The binder covered a largely helical face of profilin from Mytilus, an actin-binding protein. Two target helices supplied aromatic and aliphatic side chains, with strands and loops bordering them on one side.

Target sequence: MATVGETPVSYDNSMDVSRIGNTSLQEECLLKLWNEYITESLIESTPCEIGIYEWKNNRTIVTTKKFKISAEELDHIKDGMECPNIVYRKGVTVDGYHYNVQVADGKYGIYARTLDKGCTVCKTFSMLIIATNGNGVKSSKCNEEIMKLGDYLQRLGL

Starting binder sequence: SKLEQILTIRALFADTPDEERRDELIEQGINIAQAAHRAGDVTALAAAIPFFLKNRRRVQRYLRRRRRRR

Structure prediction before any mutation:
């Protein structure tokens, strides 16, 4: 919205870039810039798909192009962030792929994996960062980089 | 709007060669992003985060300086 504030950036996901106006154009430019920056700075060294969500309301802040998660998958992850036993018992699922939890600390992070894929969840003060990596990438390296991103955002007060 | 403020700071930052002015713009950007966080303004946050990632060294310097004063 106006900046965006009086917005009307009200959309479903399929329509968010179709909104015409200063606010919609700014959002489109920012999402493009964000995806390019993540690709250059984070994904090139640790290829992964990332989604960042507002903790309180699950609003999407940004995702990479291929990142997908259902509302049910996201809610299960949030439950596991607060109560690790839920995800230790059931694992986590992102885009239909299931990961067995290796670590869930009940506060800031979940590290999960399957044979050749990994999933990292990191919570900041206001955001939930979810990343998945495929084979050809060490899941522990992806976890390290995502937790560093979360720490940086927390140091910013975010 | 906080989105407009972030975009303005980014433009000013790109245009100035003065290192002290750049540090002031970083501080302003951080303050606006923290206000956006308190207000739940996800669009402003999405705009601010890439700017901070690009300028990580200055941001970290600001955070060390702020910690010493407070």

In the starting three-helix design, helix 3 ran across target W34, Y37 and Y152, helix 2 met the target's C-terminal end, and helix 1 touched target Q26 and L33. All structures and binding effects here were computed, and none was measured. Each round mutated the baseline, meaning the best binder found up to that point.

## Round 1: positions 3 and 53

L3->F + L53->I was predicted to be beneficial and became the baseline. On helix 1, the larger F3 kept the contact with target Q26 and also reached target L30. On helix 3, I53 retained target L149 but gave up Y37 and Y152. The added ring surface may have outweighed that loss, though neither mutation was tested alone.

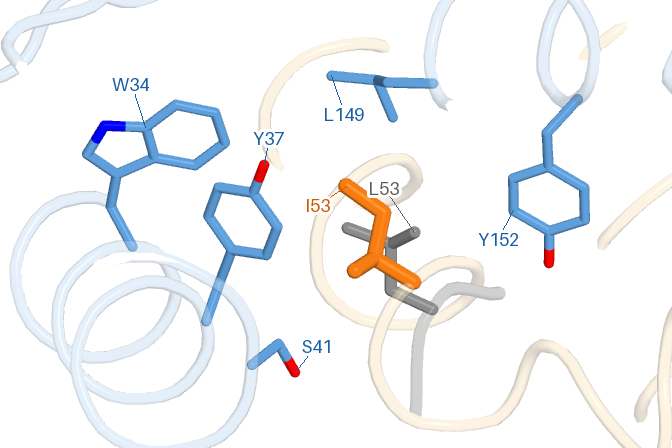
L53->I beside target W34, Y37, L149 and Y152, with the old side chain gray, the new one orange and target residues blue. Each close-up shows one of several predicted models, with close polar atoms joined by dashes; the description keeps to bonds found in a majority of the models.

## Round 2: positions 42 and 46

With V42->N + A46->M, the modelled interaction got weaker, and both were dropped. At the start of helix 3, N42 hydrogen-bonded to target E54 but lost valine's packing against R59 and I61. M46 added target W34 to alanine's contacts with L30 and I61. Binder H37 and G40 also lost hydrogen bonds, so the new contacts apparently did not repay the disturbance.

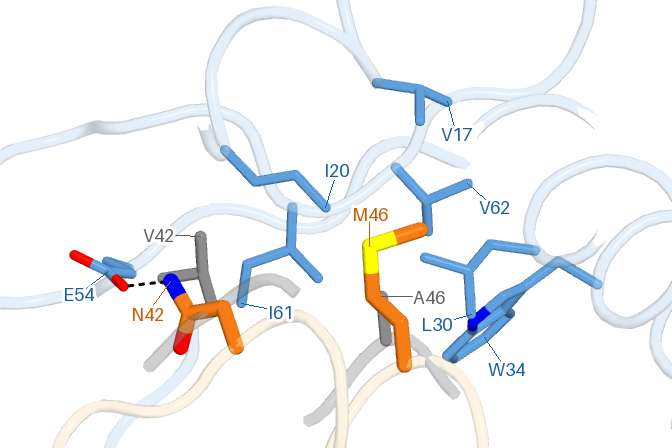
V42->N + A46->M among target L30, W34, E54 and I61.

## Round 3: positions 40 and 63

G40->D + L63->W was predicted to be deleterious and was not kept. Loop residue G40 had made a backbone hydrogen bond to target R59, while L63 had rested on target L156. The variant could not be placed reliably, leaving it unclear whether a stiffer, charged loop or the bulky tryptophan was responsible.

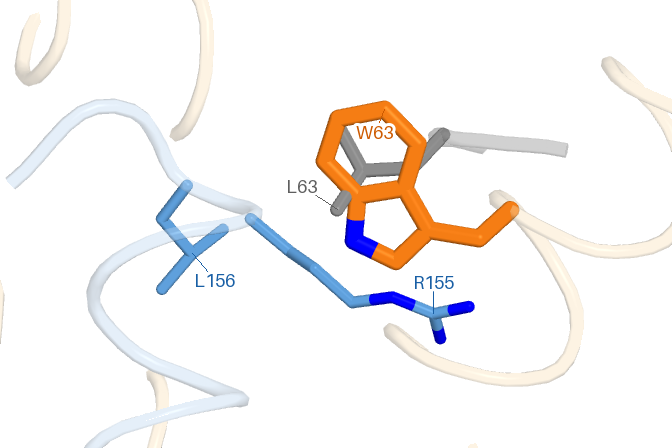
L63->W near target R155 and L156.

## Round 4: position 46

A46->D alone made the modelled interaction much weaker, so alanine stayed. It had sat against target L30 and I61, and the variant had no dependable binding pose. A short carboxylate would probably be hard to hydrate beside those apolar residues, and nearby target E27 could have repelled it.

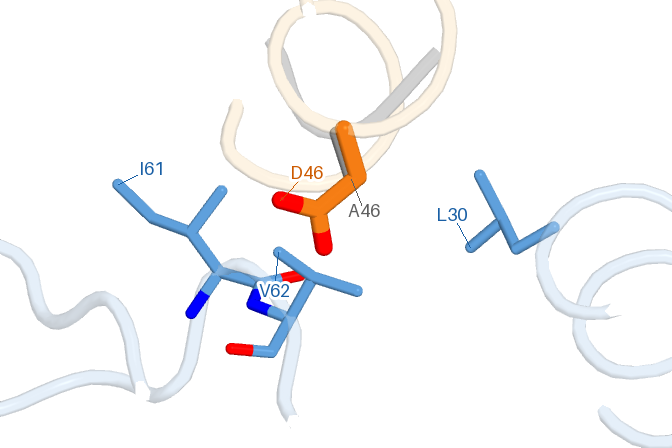
A46->D laid onto the earlier pose, by target L30, I61 and V62.

## Round 5: positions 30, 55 and 59

The predicted effect of I30->A + N55->Q + V59->E was neutral, and the baseline stood. On helix 2, A30 still touched target L156. Position 55 only grazed target Y152 either way, and E59 loosened valine's contact with that ring. Small packing gains elsewhere may have balanced the hydrogen bonds lost by binder H37 and F52.

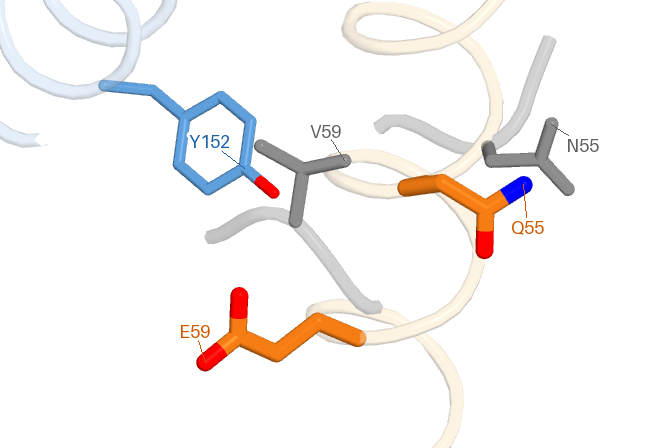
N55->Q + V59->E near target Y152, with the old binder laid onto the new pose.

## Round 6: positions 30, 52 and 63

I30->L + F52->W + L63->R was predicted to be strongly deleterious and was discarded. All three original residues had packed against target L156, and F52 also engaged Y152. No trustworthy pose emerged. Crowding by tryptophan or an arginine close to target R155 could have hurt, but the effects could not be separated.

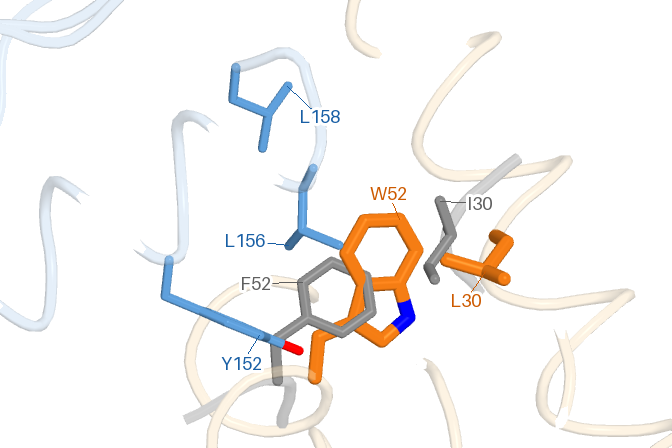
I30->L + F52->W around target Y152, L156 and L158.

## Round 7: positions 42 and 50

The modelled interaction got stronger with V42->I + P50->F, and both were carried forward. I42 kept target R59 and I61 and extended to E54. F50 spanned target W34 and Y37, where proline had touched only W34. An aromatic ring plausibly suited this aromatic patch, and removing proline may have steadied helix 3. The pair prevailed despite lost contacts from binder R10 and H37.

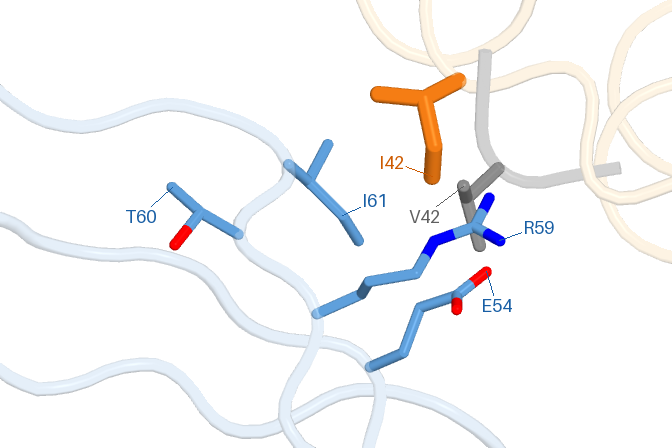
V42->I against target E54, R59, T60 and I61.

## Round 8: positions 6 and 50

I6->M + F50->Y proved deleterious in the prediction, leaving the baseline unchanged. I6 had lacked a steady partner, whereas M6 reached target V17 and L30. Y50 kept target W34 and Y37. The binder shifted, bringing its T43 to target E27. These extra contacts did not explain the decline.

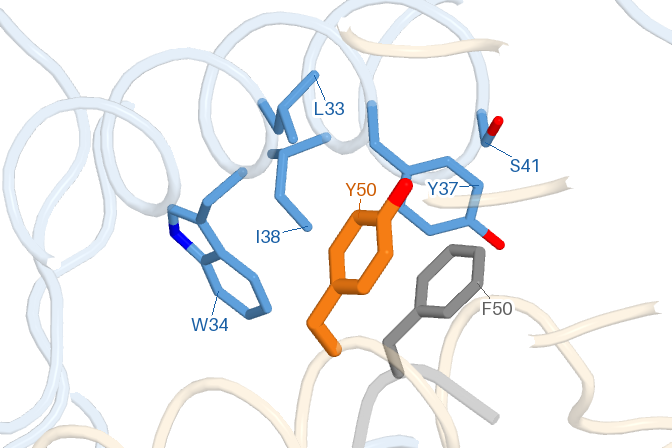
F50->Y beside target L33, W34 and Y37.

## Round 9: position 52

F52->Y was enough to make the modelled interaction much weaker and was rejected. Y52 still met target L156 but lost both the packing and the backbone hydrogen bond with target Y152. Binder L45 also lost target I61. Since only a hydroxyl was added, the site seemed to lack room or a partner for a polar tip.

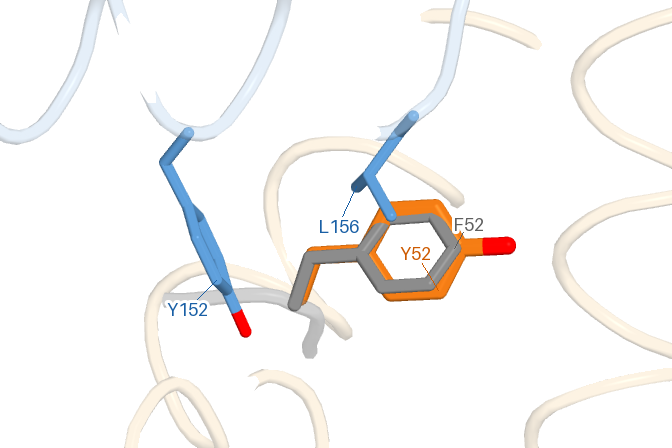
F52->Y next to target Y152 and L156.

## Round 10: position 63

For L63->E, the prediction was strongly deleterious, and leucine remained. Late in helix 3, L63 had covered target L156. Glutamate touched target R155 instead, without forming a salt bridge. Proximity to an opposite charge was apparently a poor substitute for hydrophobic packing.

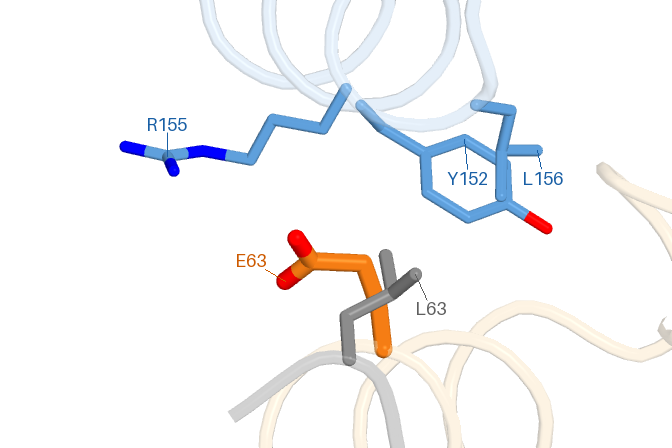
L63->E near target Y152, R155 and L156.

## Round 11: positions 40 and 56

G40->A + R56->Y left the modelled interaction much weaker and was set aside. A40 lost glycine's backbone bond to target R59 and merely brushed E54. Position 56 moved from target Y152 to Y37. The binder shifted, with helix 1 reaching target Y152 and L156 while helix 2 lost its hold on L156 and S126. Either mutation could have caused the rearrangement.

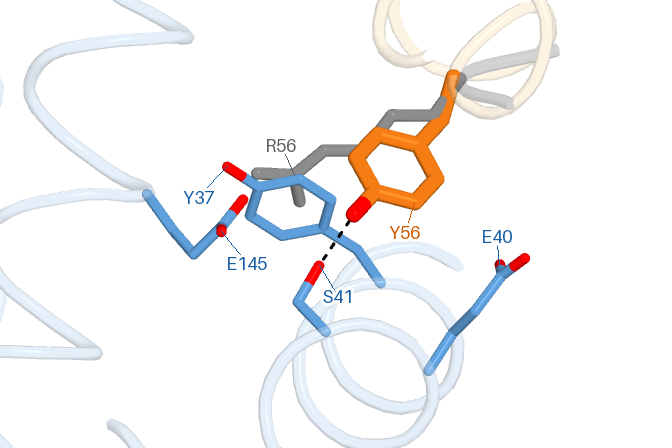
R56->Y near target Y37, E40 and S41, with the old binder laid onto the new pose.

## Round 12: positions 42, 45 and 63

I42->K + L45->V + L63->H was also predicted to be strongly deleterious and was not adopted. The original side chains had covered target E54, R59 and I61 from position 42, I61 and L158 from 45, and L156 from 63. The variant's placement was uncertain. Shrinking one apolar contact and making two polar probably removed too much packing.

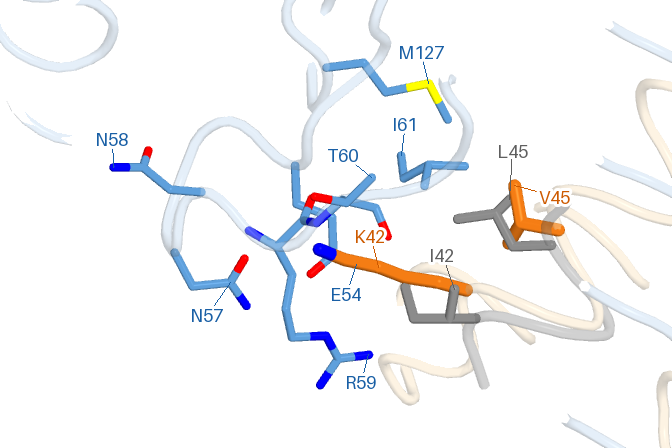
I42->K + L45->V laid onto the earlier pose, near target E54, R59, I61 and M127.

## Round 13: positions 33 and 50

After A33->D + F50->L, the modelled interaction got much weaker, so the baseline held. Position 33 on helix 2 only skimmed target L158 in both forms. L50 kept target W34 but traded Y37 for L30 and L33. The binder moved, and its Q34 and H37 lost target L156 and S126. The missing ring and the new charge near a leucine were both plausible causes.

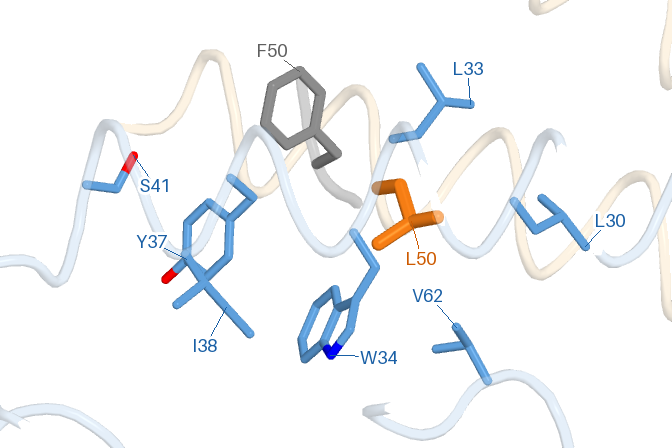
F50->L among target L30, L33, W34 and Y37.

## Round 14: position 46

A46->R was predicted to be beneficial and entered the baseline. Arginine preserved the packing on target I61, hydrogen-bonded to its backbone and formed a salt bridge with target E27. Its long stem could apparently cross the apolar surface and deliver a positive charge to polar partners, which the short, negative aspartate could not do.

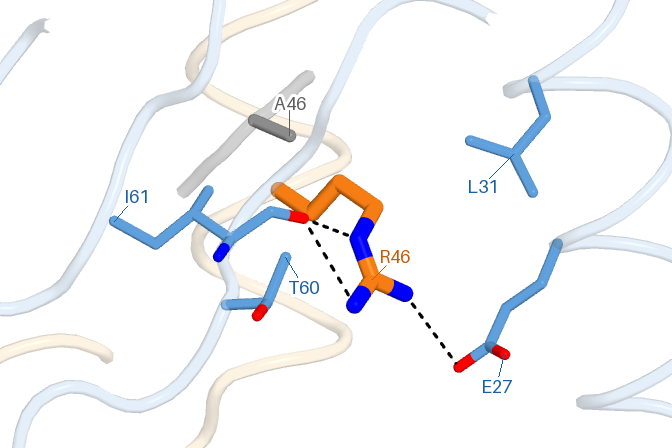
A46->R with target E27, T60 and I61.

## Round 15: positions 46 and 53

R46->A + I53->F made the modelled interaction much weaker, and neither was retained. Alanine surrendered the bonds to target E27 and I61. F53 added target I38, I52 and L153 to isoleucine's W34 and L149, but binder F3, L7 and R56 lost contacts. The fall exceeded arginine's earlier gain, hinting that the deeper ring also carried a cost.

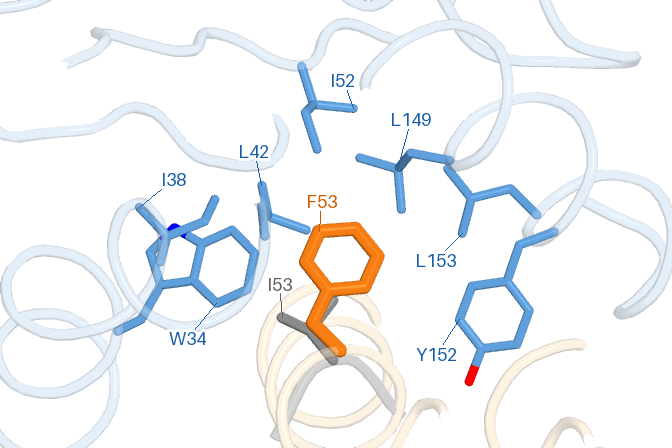
I53->F among target W34, I38, I52, L149 and L153.

## Round 16: positions 49, 52 and 60

I49->A + F52->L + Q60->L gave a stronger modelled interaction and became the baseline. A49 largely withdrew from target I61 and M127. L52 stopped packing on target Y152 but kept the backbone bond to it and the contact with L156. L60 offered Y152 an apolar neighbour in place of glutamine. Binder R46 gained hydrogen bonds involving target W34 and T60, suggesting that smaller side chains let helix 3 settle better, although no single mutation could be credited.

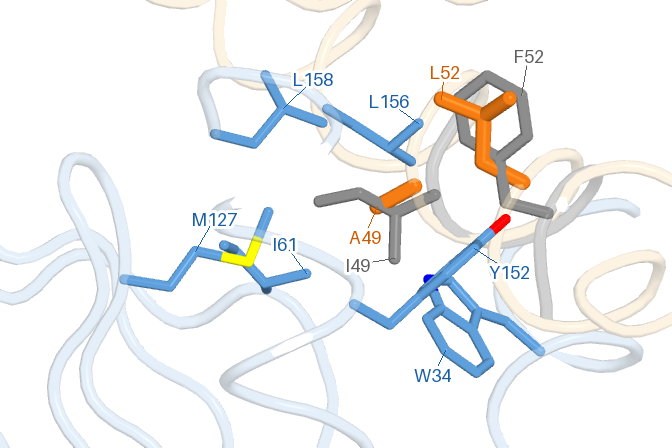
I49->A + F52->L near target W34, M127, Y152 and L156.

## Round 17: positions 3, 33 and 56

A strongly deleterious effect was predicted for F3->H + A33->L + R56->L, which was discarded. F3 had covered target T23, Q26 and E27, and A33 had fitted against target L158. R56 had hydrogen-bonded to target Y37 while lying on Y152. Leucine could not supply that bond, but without a reliable pose the cause remained open.

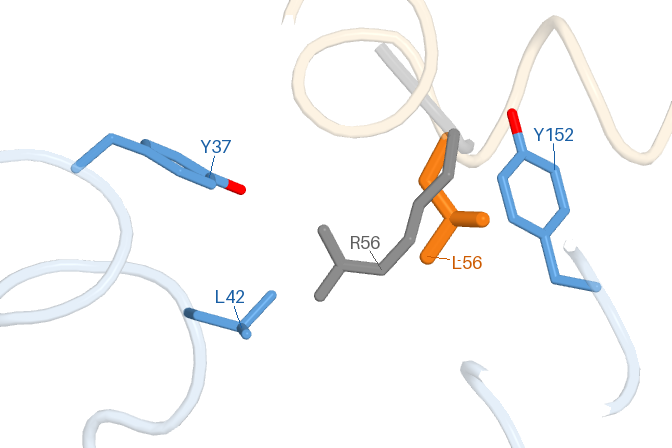
R56->L laid onto the earlier pose, near target Y37, L42 and Y152.

## Round 18: positions 46, 49 and 50

The modelled interaction got weaker with R46->A + A49->L + F50->Y, and the baseline was kept. A46 packed on target L30 and I61 but lacked arginine's salt bridge and hydrogen bonds. L49 restored firm contact with target M127, while Y50 lost target L30. Helix 1 also shed contacts. Given round 14, removing arginine probably contributed.

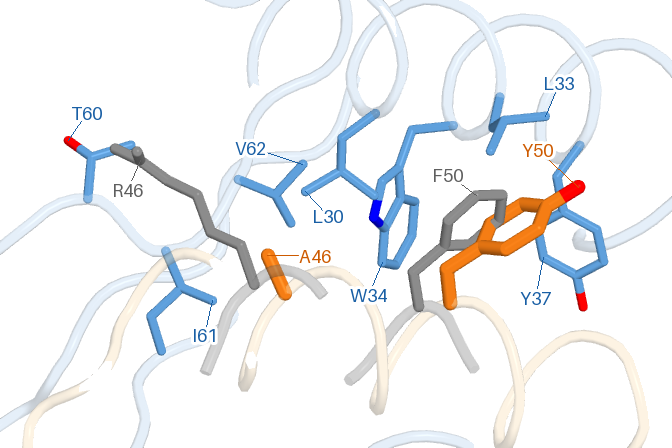
R46->A + F50->Y around target L30, W34, Y37 and I61.

## What the predictions favor

The best design came from round 16, with a confidently modelled interface and much stronger predicted binding than the start. It carried L3->F + V42->I + A46->R + I49->A + P50->F + F52->L + L53->I + Q60->L.

Final binder sequence: SKFEQILTIRALFADTPDEERRDELIEQGINIAQAAHRAGDITALRAAAFFLIKNRRRVLRYLRRRRRRR

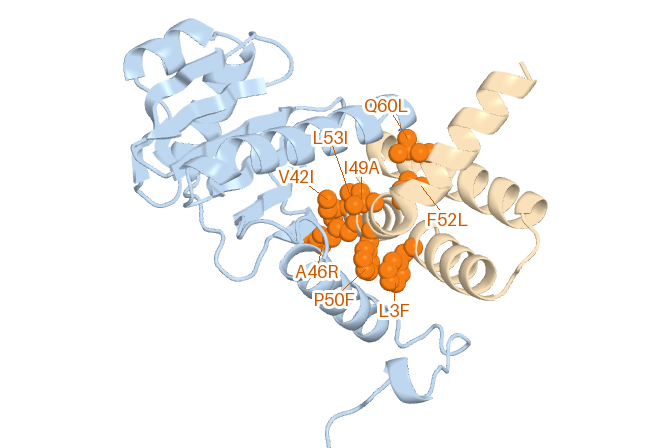
The final complex, with the target pale blue, the binder pale orange and side chains changed from the start as orange spheres.

The predictions favored a mostly apolar helix 3 with a few well-placed polar anchors. The clearest anchor was binder R46, long and positive enough to reach target E27. Binder F50 covered target L30, L33, W34 and Y37, I53 met W34, L149 and L153, and I42 lay against E54 and R59. Around target Y152 and L156, the preferred arrangement had leucines at binder 52, 60 and 63, with R56 bonding to target Y37. Binder F3, a small A49, the G40 loop and Q34's bond to the backbone of target L156 completed the interface, though none was tested alone.

The best-supported things to avoid were an acid at binder 46 or 63 and tyrosine at 52, each strongly deleterious by itself in the predictions. Replacing G40, F50 or R56, or enlarging I53, fared poorly only in combinations, so those warnings were less certain. Overall, the modelled surface favored side chains that fitted without displacing the helices, and extra contacts alone were no guarantee of improvement.